The binder covers a surface of the target where helices and their connecting loop meet several strands, with exposed aromatic side chains set among charged ones. The target is a histone acetyltransferase from Gammaproteobacteria, and the design is a 64-residue minibinder.

Target sequence: MIQGVESLPLRYSPILPSEAETQFSVIKEALYSHVEAVFGWDDEFQRQRINNDYQPDWFYWIHDQGERIGLVCYKPYQQAYHVHLLIVFPQYQNQKLRYRVMRDIQDLAIKEERETITLSSFRRNQQAIAFYQRLGYQIADDSEADFVSLALRVTK

Starting binder: MTREEAVKKVLAEEGIDDFKIVPRTGMPFVNDEGRIMVILAVKVRLKDGSIVYRYVKFPYSELN

This is the structural model for those sequences.
Amino acid sequence: MIQGVESLPLRYSPILPSEAETQFSVIKEALYSHVEAVFGWDDEFQRQRINNDYQPDWFYWIHDQGERIGLVCYKPYQQAYHVHLLIVFPQYQNQKLRYRVMRDIQDLAIKEERETITLSSFRRNQQAIAFYQRLGYQIADDSEADFVSLALRVTK
Amino acid sequence: MTREEAVKKVLAEEGIDDFKIVPRTGMPFVNDEGRIMVILAVKVRLKDGSIVYRYVKFPYSELN
């Protein structure tokens, strides 16, 4: 019947320049509570740092069967990928979509012969940290007051 | 060290000692070497009395 198509591949598309405001709104909605708690939130500062310190080709809309379900931001560095953001919209959460995105990044890292995937999470966001640990990520640095760094060694 | 101490250290290299961190700014990012950095905005008063805004970056590991 539907064997072998239980989870069709996710699709990833670039952020168009005309979508900059939507991109910012999505990022703000996901990060605001954590950033506000640790640093405070200023819209202009946040817009400028995203525009100046991140490259546009690190960001992708995530699509599941034609539906836009979230946003991911990751970059190559050295022998790794660093995942800056993984956002799944609230109405699509609890459907294993974050797991599927992270698996896609892991598969890409293997194909490109990278050794690790790294990420950092706000310490206060224990749900995210627990999620990554269930995927096999291990704490690489726990010495910072506000952040926990996690890493996964990627093997075939 | 505190955010103020870290900013003071960075700005001292430019001879700047009259500044205030812009409230509600600050964000970590990971640079091209995989190091966690902090960027924040600083309001600087120059010797001629003019006000300029700077972005200051330093390693997050320097914070308490």

Every structure and outcome here is a computed prediction, with no experiment behind it. Mutations are always in the binder, and each step is compared with the baseline, the best design so far.

## Step 1: Position 39

What does I39->T do in strand 3?

Result: The variant is expected to be a much weaker binder. Isoleucine rests against target F45 and D53, whereas the threonine variant cannot be placed reliably. A smaller, more polar side chain probably covers the F45 ring less well in this setting. The starting design remains the baseline.

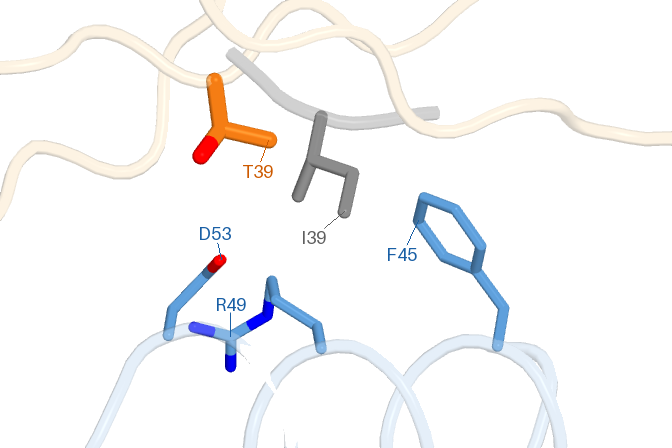
I39->T beside target F45, R49 and D53, with the old side chain gray, the new one orange and target residues blue. Here and below, any dashes link polar atoms that lie close in one sampled model; the discussion ignores those that don't recur across predictions.

## Step 2: Position 57

Does K57->R, in strand 4, make a difference?

Result: Predicted binding is about the same. Both side chains form a salt bridge with target D53, suggesting that either positive group serves. Binder F29 also gains contact with target H84, to no clear benefit, and K57 stays.

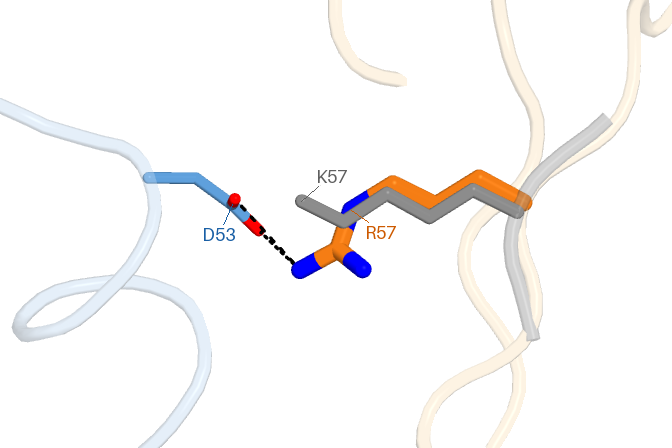
K57->R next to target D53.

## Step 3: Position 25

How does the loop mutation T25->L fare?

Result: A weaker binder is expected, so the mutation is dropped. Threonine lies against target F45, and with leucine no dependable bound arrangement emerges. The larger side chain may fit this loop poorly, even beside an aromatic ring.

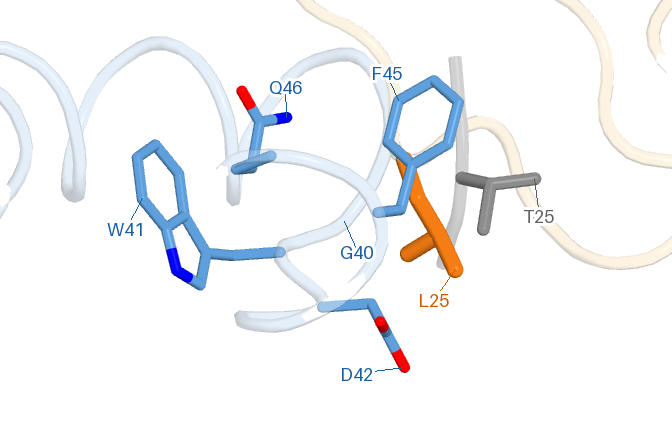
T25->L, overlaid on the earlier design's pose, near target W41, D42, F45 and Q46.

## Step 4: Positions 3 and 57

What follows from R3->F + K57->N, in helix 1 and strand 4?

Result: This pair is expected to make a weaker binder and is discarded. In the baseline, R3 hydrogen-bonds to the backbone of target V38, and K57 pairs with target D53. The variant's placement is uncertain. Neutral asparagine cannot keep the salt bridge, a plausible cost, though neither mutation is tested alone.

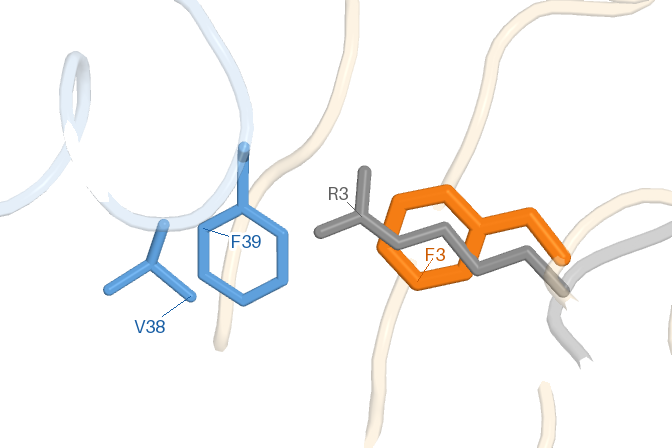
R3->F near target V38 and F39.

## Step 5: Positions 3 and 55

What about R3->K + Y55->F, in the same helix and strand?

Result: The design is expected to be a much stronger binder and becomes the baseline. K3 gives up the hydrogen bond to target V38 and has no steady partner. Y55 touches only target F45, while F55 also reaches Q48, R49 and N52. Removing the hydroxyl may let the ring settle along this helix, although the credit belongs to the pair.

Elsewhere, binder T25 and P28 gain contact with target D42 and F122 respectively, and binder V30 loses its backbone hydrogen bond to target K75.

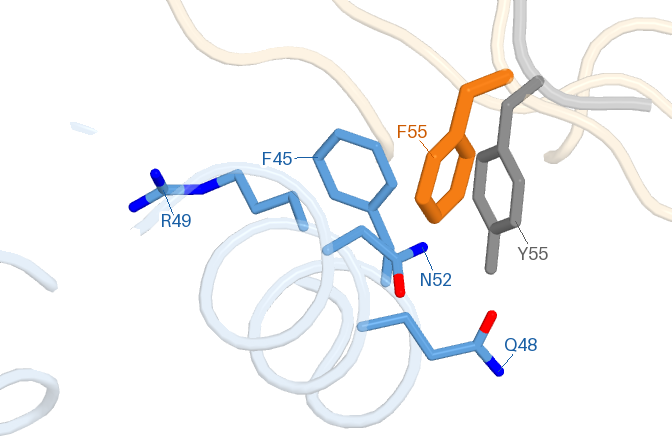
Y55->F among target F45, Q48, R49 and N52.

## Step 6: Positions 24 and 39

How does the design respond to R24->K + I39->T, in a loop and strand 3?

Result: It is expected to be a far weaker binder, and neither mutation is kept. R24 forms a salt bridge with target E36 and hydrogen-bonds to the backbone of target W41. K24 loses both, though it lies against target G40 and W41 and bonds to D42 through the backbones. T39 still touches target F45 but trades packing against R49 for a hydrogen bond to D53. The new polar contacts apparently do not repay the losses.

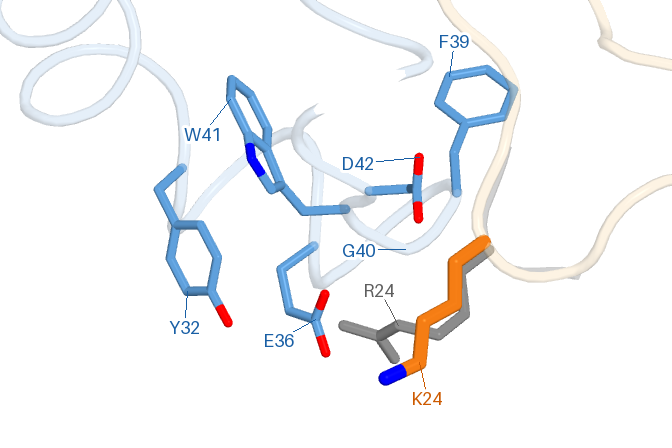
R24->K near target E36, G40, W41 and D42.

## Step 7: Positions 25, 27, 28 and 38

What is the effect of T25->A + M27->L + P28->M + V38->W, spanning a loop and strands 2 and 3?

Result: A much weaker binder is expected, so the baseline stands. Beforehand, T25 touches target D42 and F45, M27 meets target V35, F45 and R49, and P28 sits against target F39, F122 and F147. Binder V38 only grazes target F39. The variant has no convincing bound structure. Reshaping so much packing may spoil the fit, but no single mutation can be blamed.

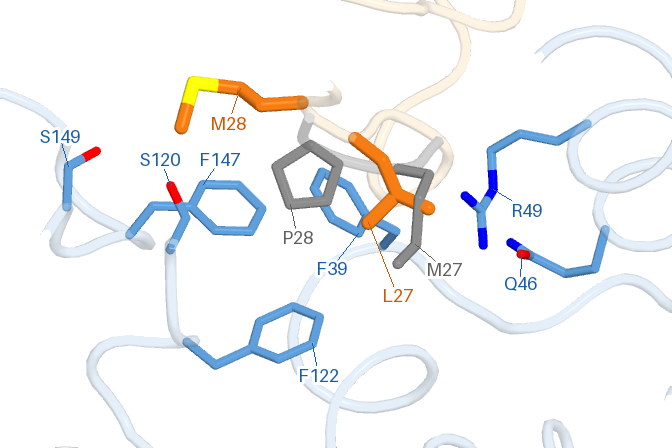
M27->L + P28->M near target F39, R49, F122 and F147.

## Step 8: Positions 24, 27, 30 and 55

Where does R24->L + M27->N + V30->F + F55->Y lead?

Result: This variant is expected to be a far weaker binder and is set aside. Its position on the target is unresolved, leaving only chemical inference. Leucine lacks the charge that pairs with target E36, and asparagine is a polar substitute for methionine beside target V35 and F45. Phenylalanine adds bulk where binder V30, in strand 2, meets target H82, and tyrosine restores the hydroxyl removed earlier.

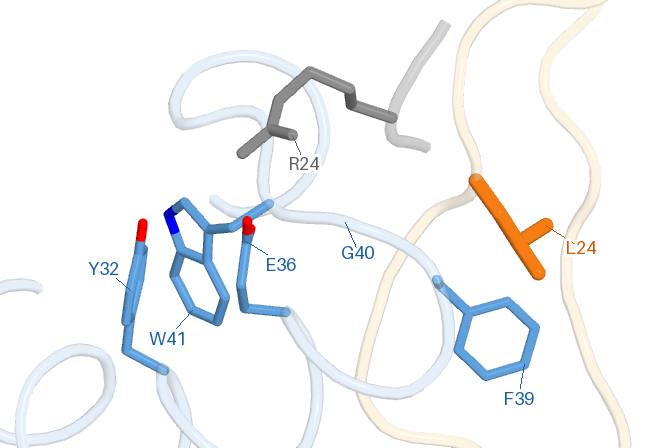
R24->L, overlaid on the earlier design's pose, beside target E36, G40 and W41.

## Step 9: Positions 55 and 60

What happens when F55->Y + Y60->F adds a hydroxyl in strand 4 and removes one in the following loop?

Result: The expectation is a much weaker binder, so F55 and Y60 remain. Y55 keeps target F45 and Q48 but loses R49 and N52. F60 keeps target E144 and F147 but loses F39 and the hydrogen bond to D146. Both mutations may contribute, with a hydroxyl seemingly useful beside the aspartate and awkward against the helix.

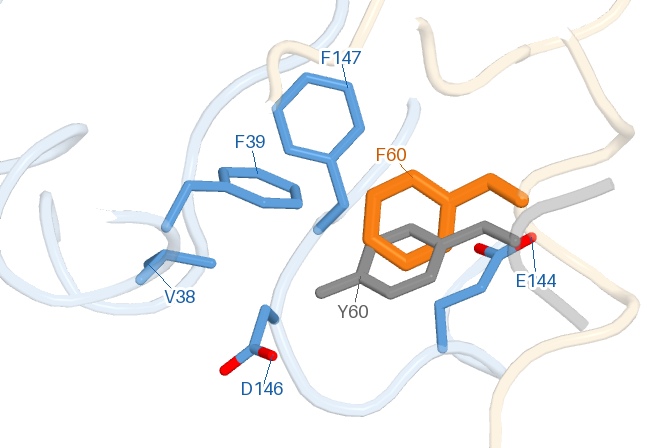
Y60->F with target F39, E144, D146 and F147.

## Step 10: Position 24

What does R24->K do alone?

Result: It is expected to give a weaker binder, and arginine stays. Lysine touches target G40 but loses the salt bridge to E36 and the hydrogen bond to W41. Arginine's longer reach and branched tip probably help it make both. The drop is smaller than in step 6, suggesting that I39->T adds to the damage there.

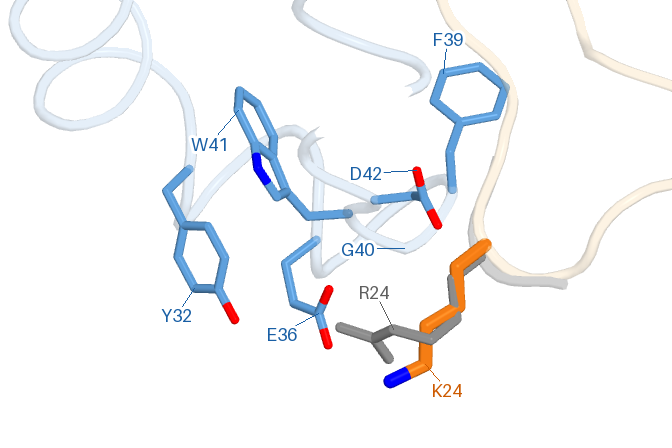
R24->K alongside target E36, G40, W41 and D42.

## Step 11: Positions 24, 29, 40 and 41

How does R24->M + F29->M + L40->F + A41->L compare with the baseline?

Result: It is expected to be a much weaker binder and is not carried forward. In the baseline, F29 in strand 2 just brushes target F147. In strand 3, L40 grazes target F45 and A41 rests against it. No reliable placement is found for the variant. Losing the salt bridge from position 24 to target E36 probably hurts, but the other mutations may too.

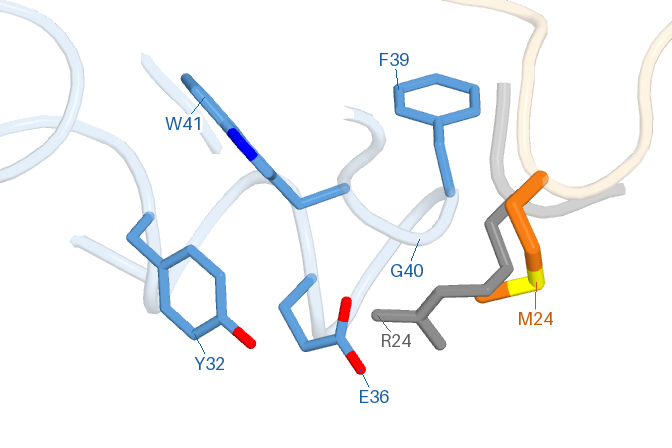
R24->M near target E36, G40 and W41.

## Step 12: Positions 36, 39, 40 and 41

What comes of I36->L + I39->T + L40->Y + A41->Q, all in strand 3?

Result: A stronger binder is expected, and all four mutations enter the baseline. L36 keeps the contact with target F147. T39 and Q41 stay against target F45, though T39 loses target R49. Where L40 only skims target F45, Y40 lies against target F39, plausibly a favorable meeting of aromatic rings.

Binder F29 also gains target D53, Y54 and W58, while binder T25 loses target D42 and binder P28 loses target F122. I39->T, costly before, is either tolerated or outweighed in this company.

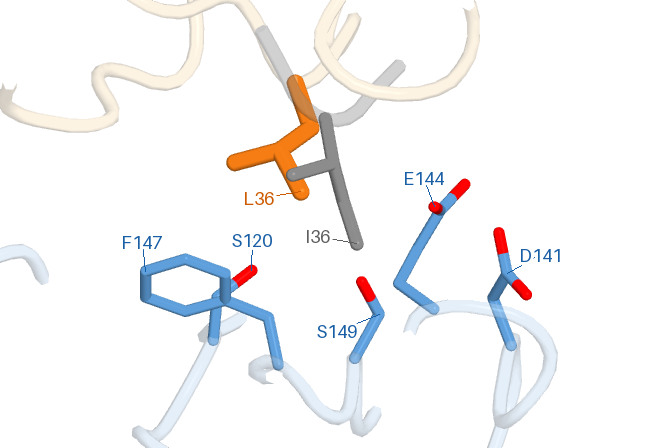
I36->L near target S120, E144, F147 and S149.

## Step 13: Position 28

Does P28->A, in strand 2, change the prediction?

Result: The alanine variant is expected to be a stronger binder and takes over as the baseline. A28 keeps target F147 and lets go of F39, while its binder neighbor M27 gains target F39 and F122. Removing the rigid proline ring may give methionine the room or backbone freedom to reach them. Binder F55 loses target N52, so that contact appears dispensable.

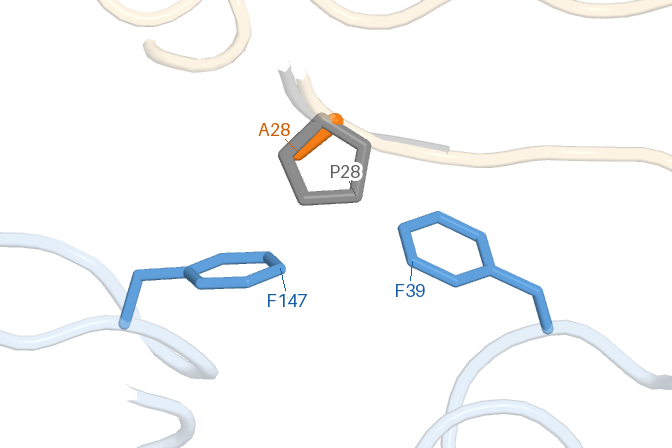
P28->A beside target F39 and F147.

## Step 14: Positions 27 and 40

How does M27->H + Y40->I fare?

Result: The pair is expected to yield a weaker binder and is rejected. H27 keeps target F45 and R49, even hydrogen-bonding to the latter, but loses V35, F39 and F122. I40 gives up target F39 and only brushes F45. Binder V38 and Y60 lose target F39 too, so poorer coverage of that ring is a likely cause.

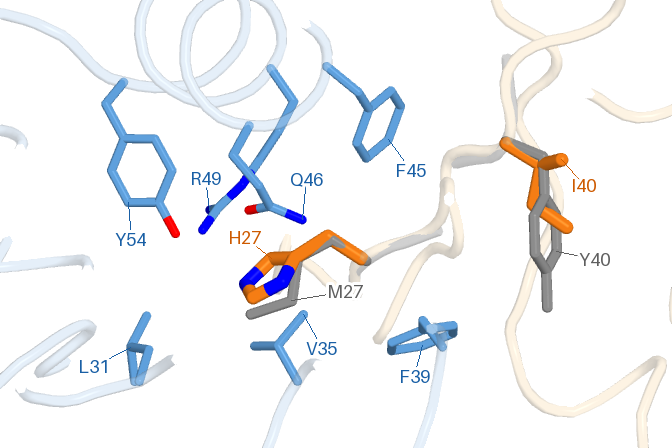
M27->H + Y40->I among target V35, F39, F45 and R49.

## Step 15: Position 28

What if A28->G removes this side chain altogether?

Result: The variant is expected to bind about as well, and A28 is retained. Alanine sits against target F147, whereas glycine makes only glancing contact with target F39, R49 and F147. Binder Y60 also loses target F39. The alanine methyl seems to matter little, which fits the idea that step 13 benefits mainly from removing proline.

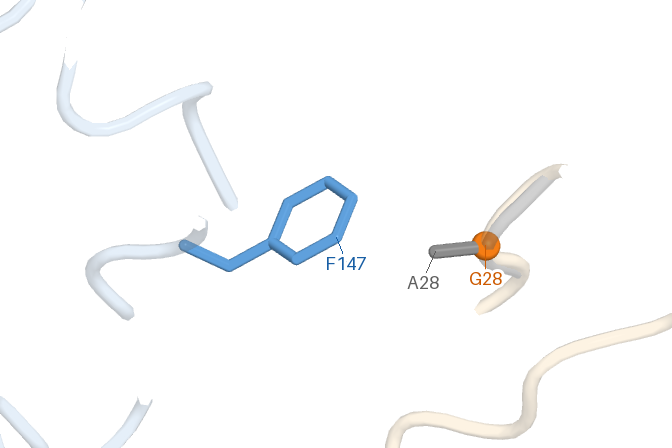
A28->G next to target F147.

## Step 16: Positions 24 and 27

What is the outcome of R24->I + M27->F?

Result: A far weaker binder is expected, leaving the baseline unchanged. I24 touches target G40 and D42 without arginine's salt bridge or hydrogen bond. F27 reaches target L31 and keeps V35 and R49, but loses F39, F45 and F122. A rigid ring may be unable to follow methionine's flexible path among these aromatics, although the two mutations' effects cannot be separated.

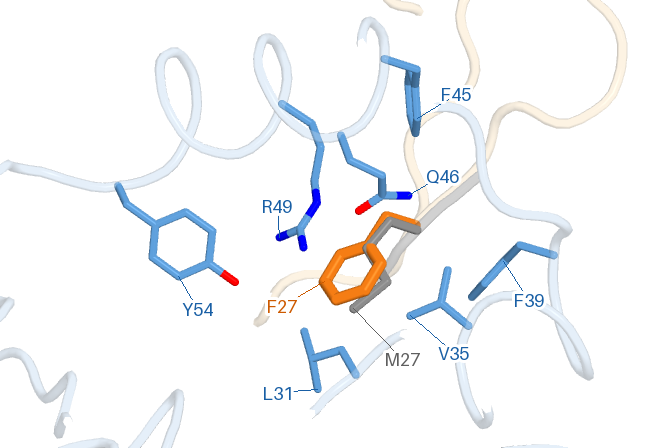
M27->F with target L31, V35, F39, F45 and R49.

## Step 17: Positions 6 and 24

What does A6->V + R24->K do to this baseline?

Result: Expected binding is essentially unchanged, and neither mutation is adopted. Position 6, in helix 1, has no steady target contact either way. K24 loses the salt bridge to target E36 but stays against G40 and W41, and its backbone hydrogen-bonds to those of target W41 and D42. These bonds, absent in step 10, may compensate, though an indirect effect of V6 is possible.

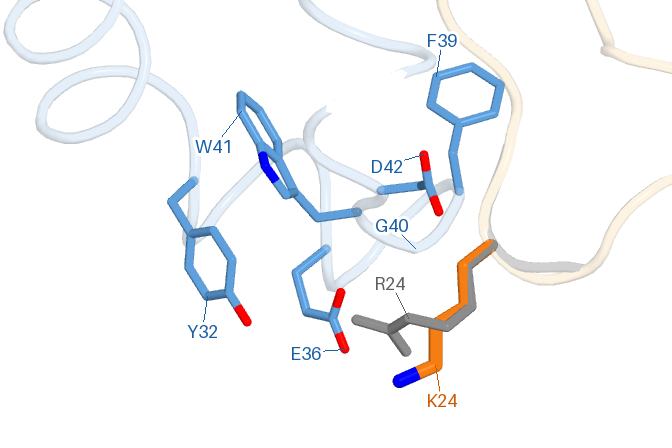
R24->K beside target E36, G40, W41 and D42.

## Step 18: Position 41

Does Q41->A, restoring the starting residue in strand 3, matter?

Result: The variant is expected to be neither a stronger nor a weaker binder, so Q41 stays. Both residues touch target F45. Glutamine's extra length and amide seem to add little, suggesting that the gain in step 12 comes from among the other mutations.

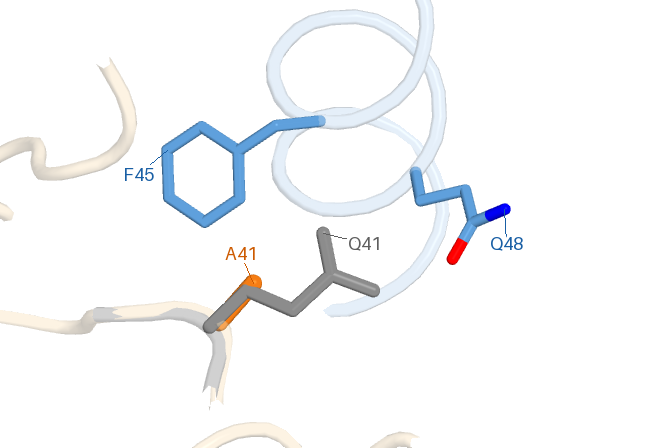
Q41->A near target F45 and Q48.

## What this target wants

The best design overall comes from step 13 and is expected to be a much stronger binder than the start. It carries R3->K + P28->A + I36->L + I39->T + L40->Y + A41->Q + Y55->F, and its interface is predicted with confidence.

Final binder: MTKEEAVKKVLAEEGIDDFKIVPRTGMAFVNDEGRLMVTYQVKVRLKDGSIVYRFVKFPYSELN

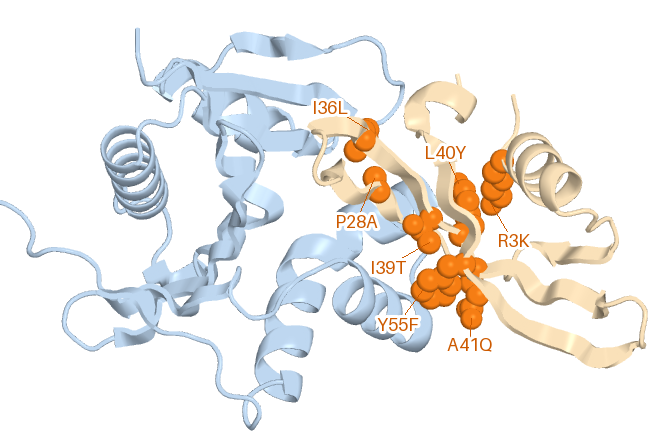
The whole final complex, with the target pale blue, the binder pale orange and side chains that differ from the start as orange spheres.

The predictions favor close packing over target F39, F45, F122 and F147. At the center, they prefer a flexible, nonpolar methionine at binder position 27, with a small alanine or glycine at 28. Aromatic rings surround it in the best design: binder Y40 on target F39, binder F55 along target F45, Q48 and R49, and binder F29 against target Y54 and W58.

Polar partners complete the modelled interface. Arginine is the most dependable choice at binder position 24, facing target E36 and W41, while lysine or arginine at 57 suits target D53. Binder D32 pairs with target K75, and binder Y60 hydrogen-bonds to target D146.

The predictions argue against leucine at binder position 25. They also disfavor designs with an uncharged residue at 24 or 57, a replacement for M27, or Y55 together with F60, though that evidence comes from combined mutations. Lysine at 24 and threonine at 39 call for care, since each is costly alone yet acceptable in another sequence context.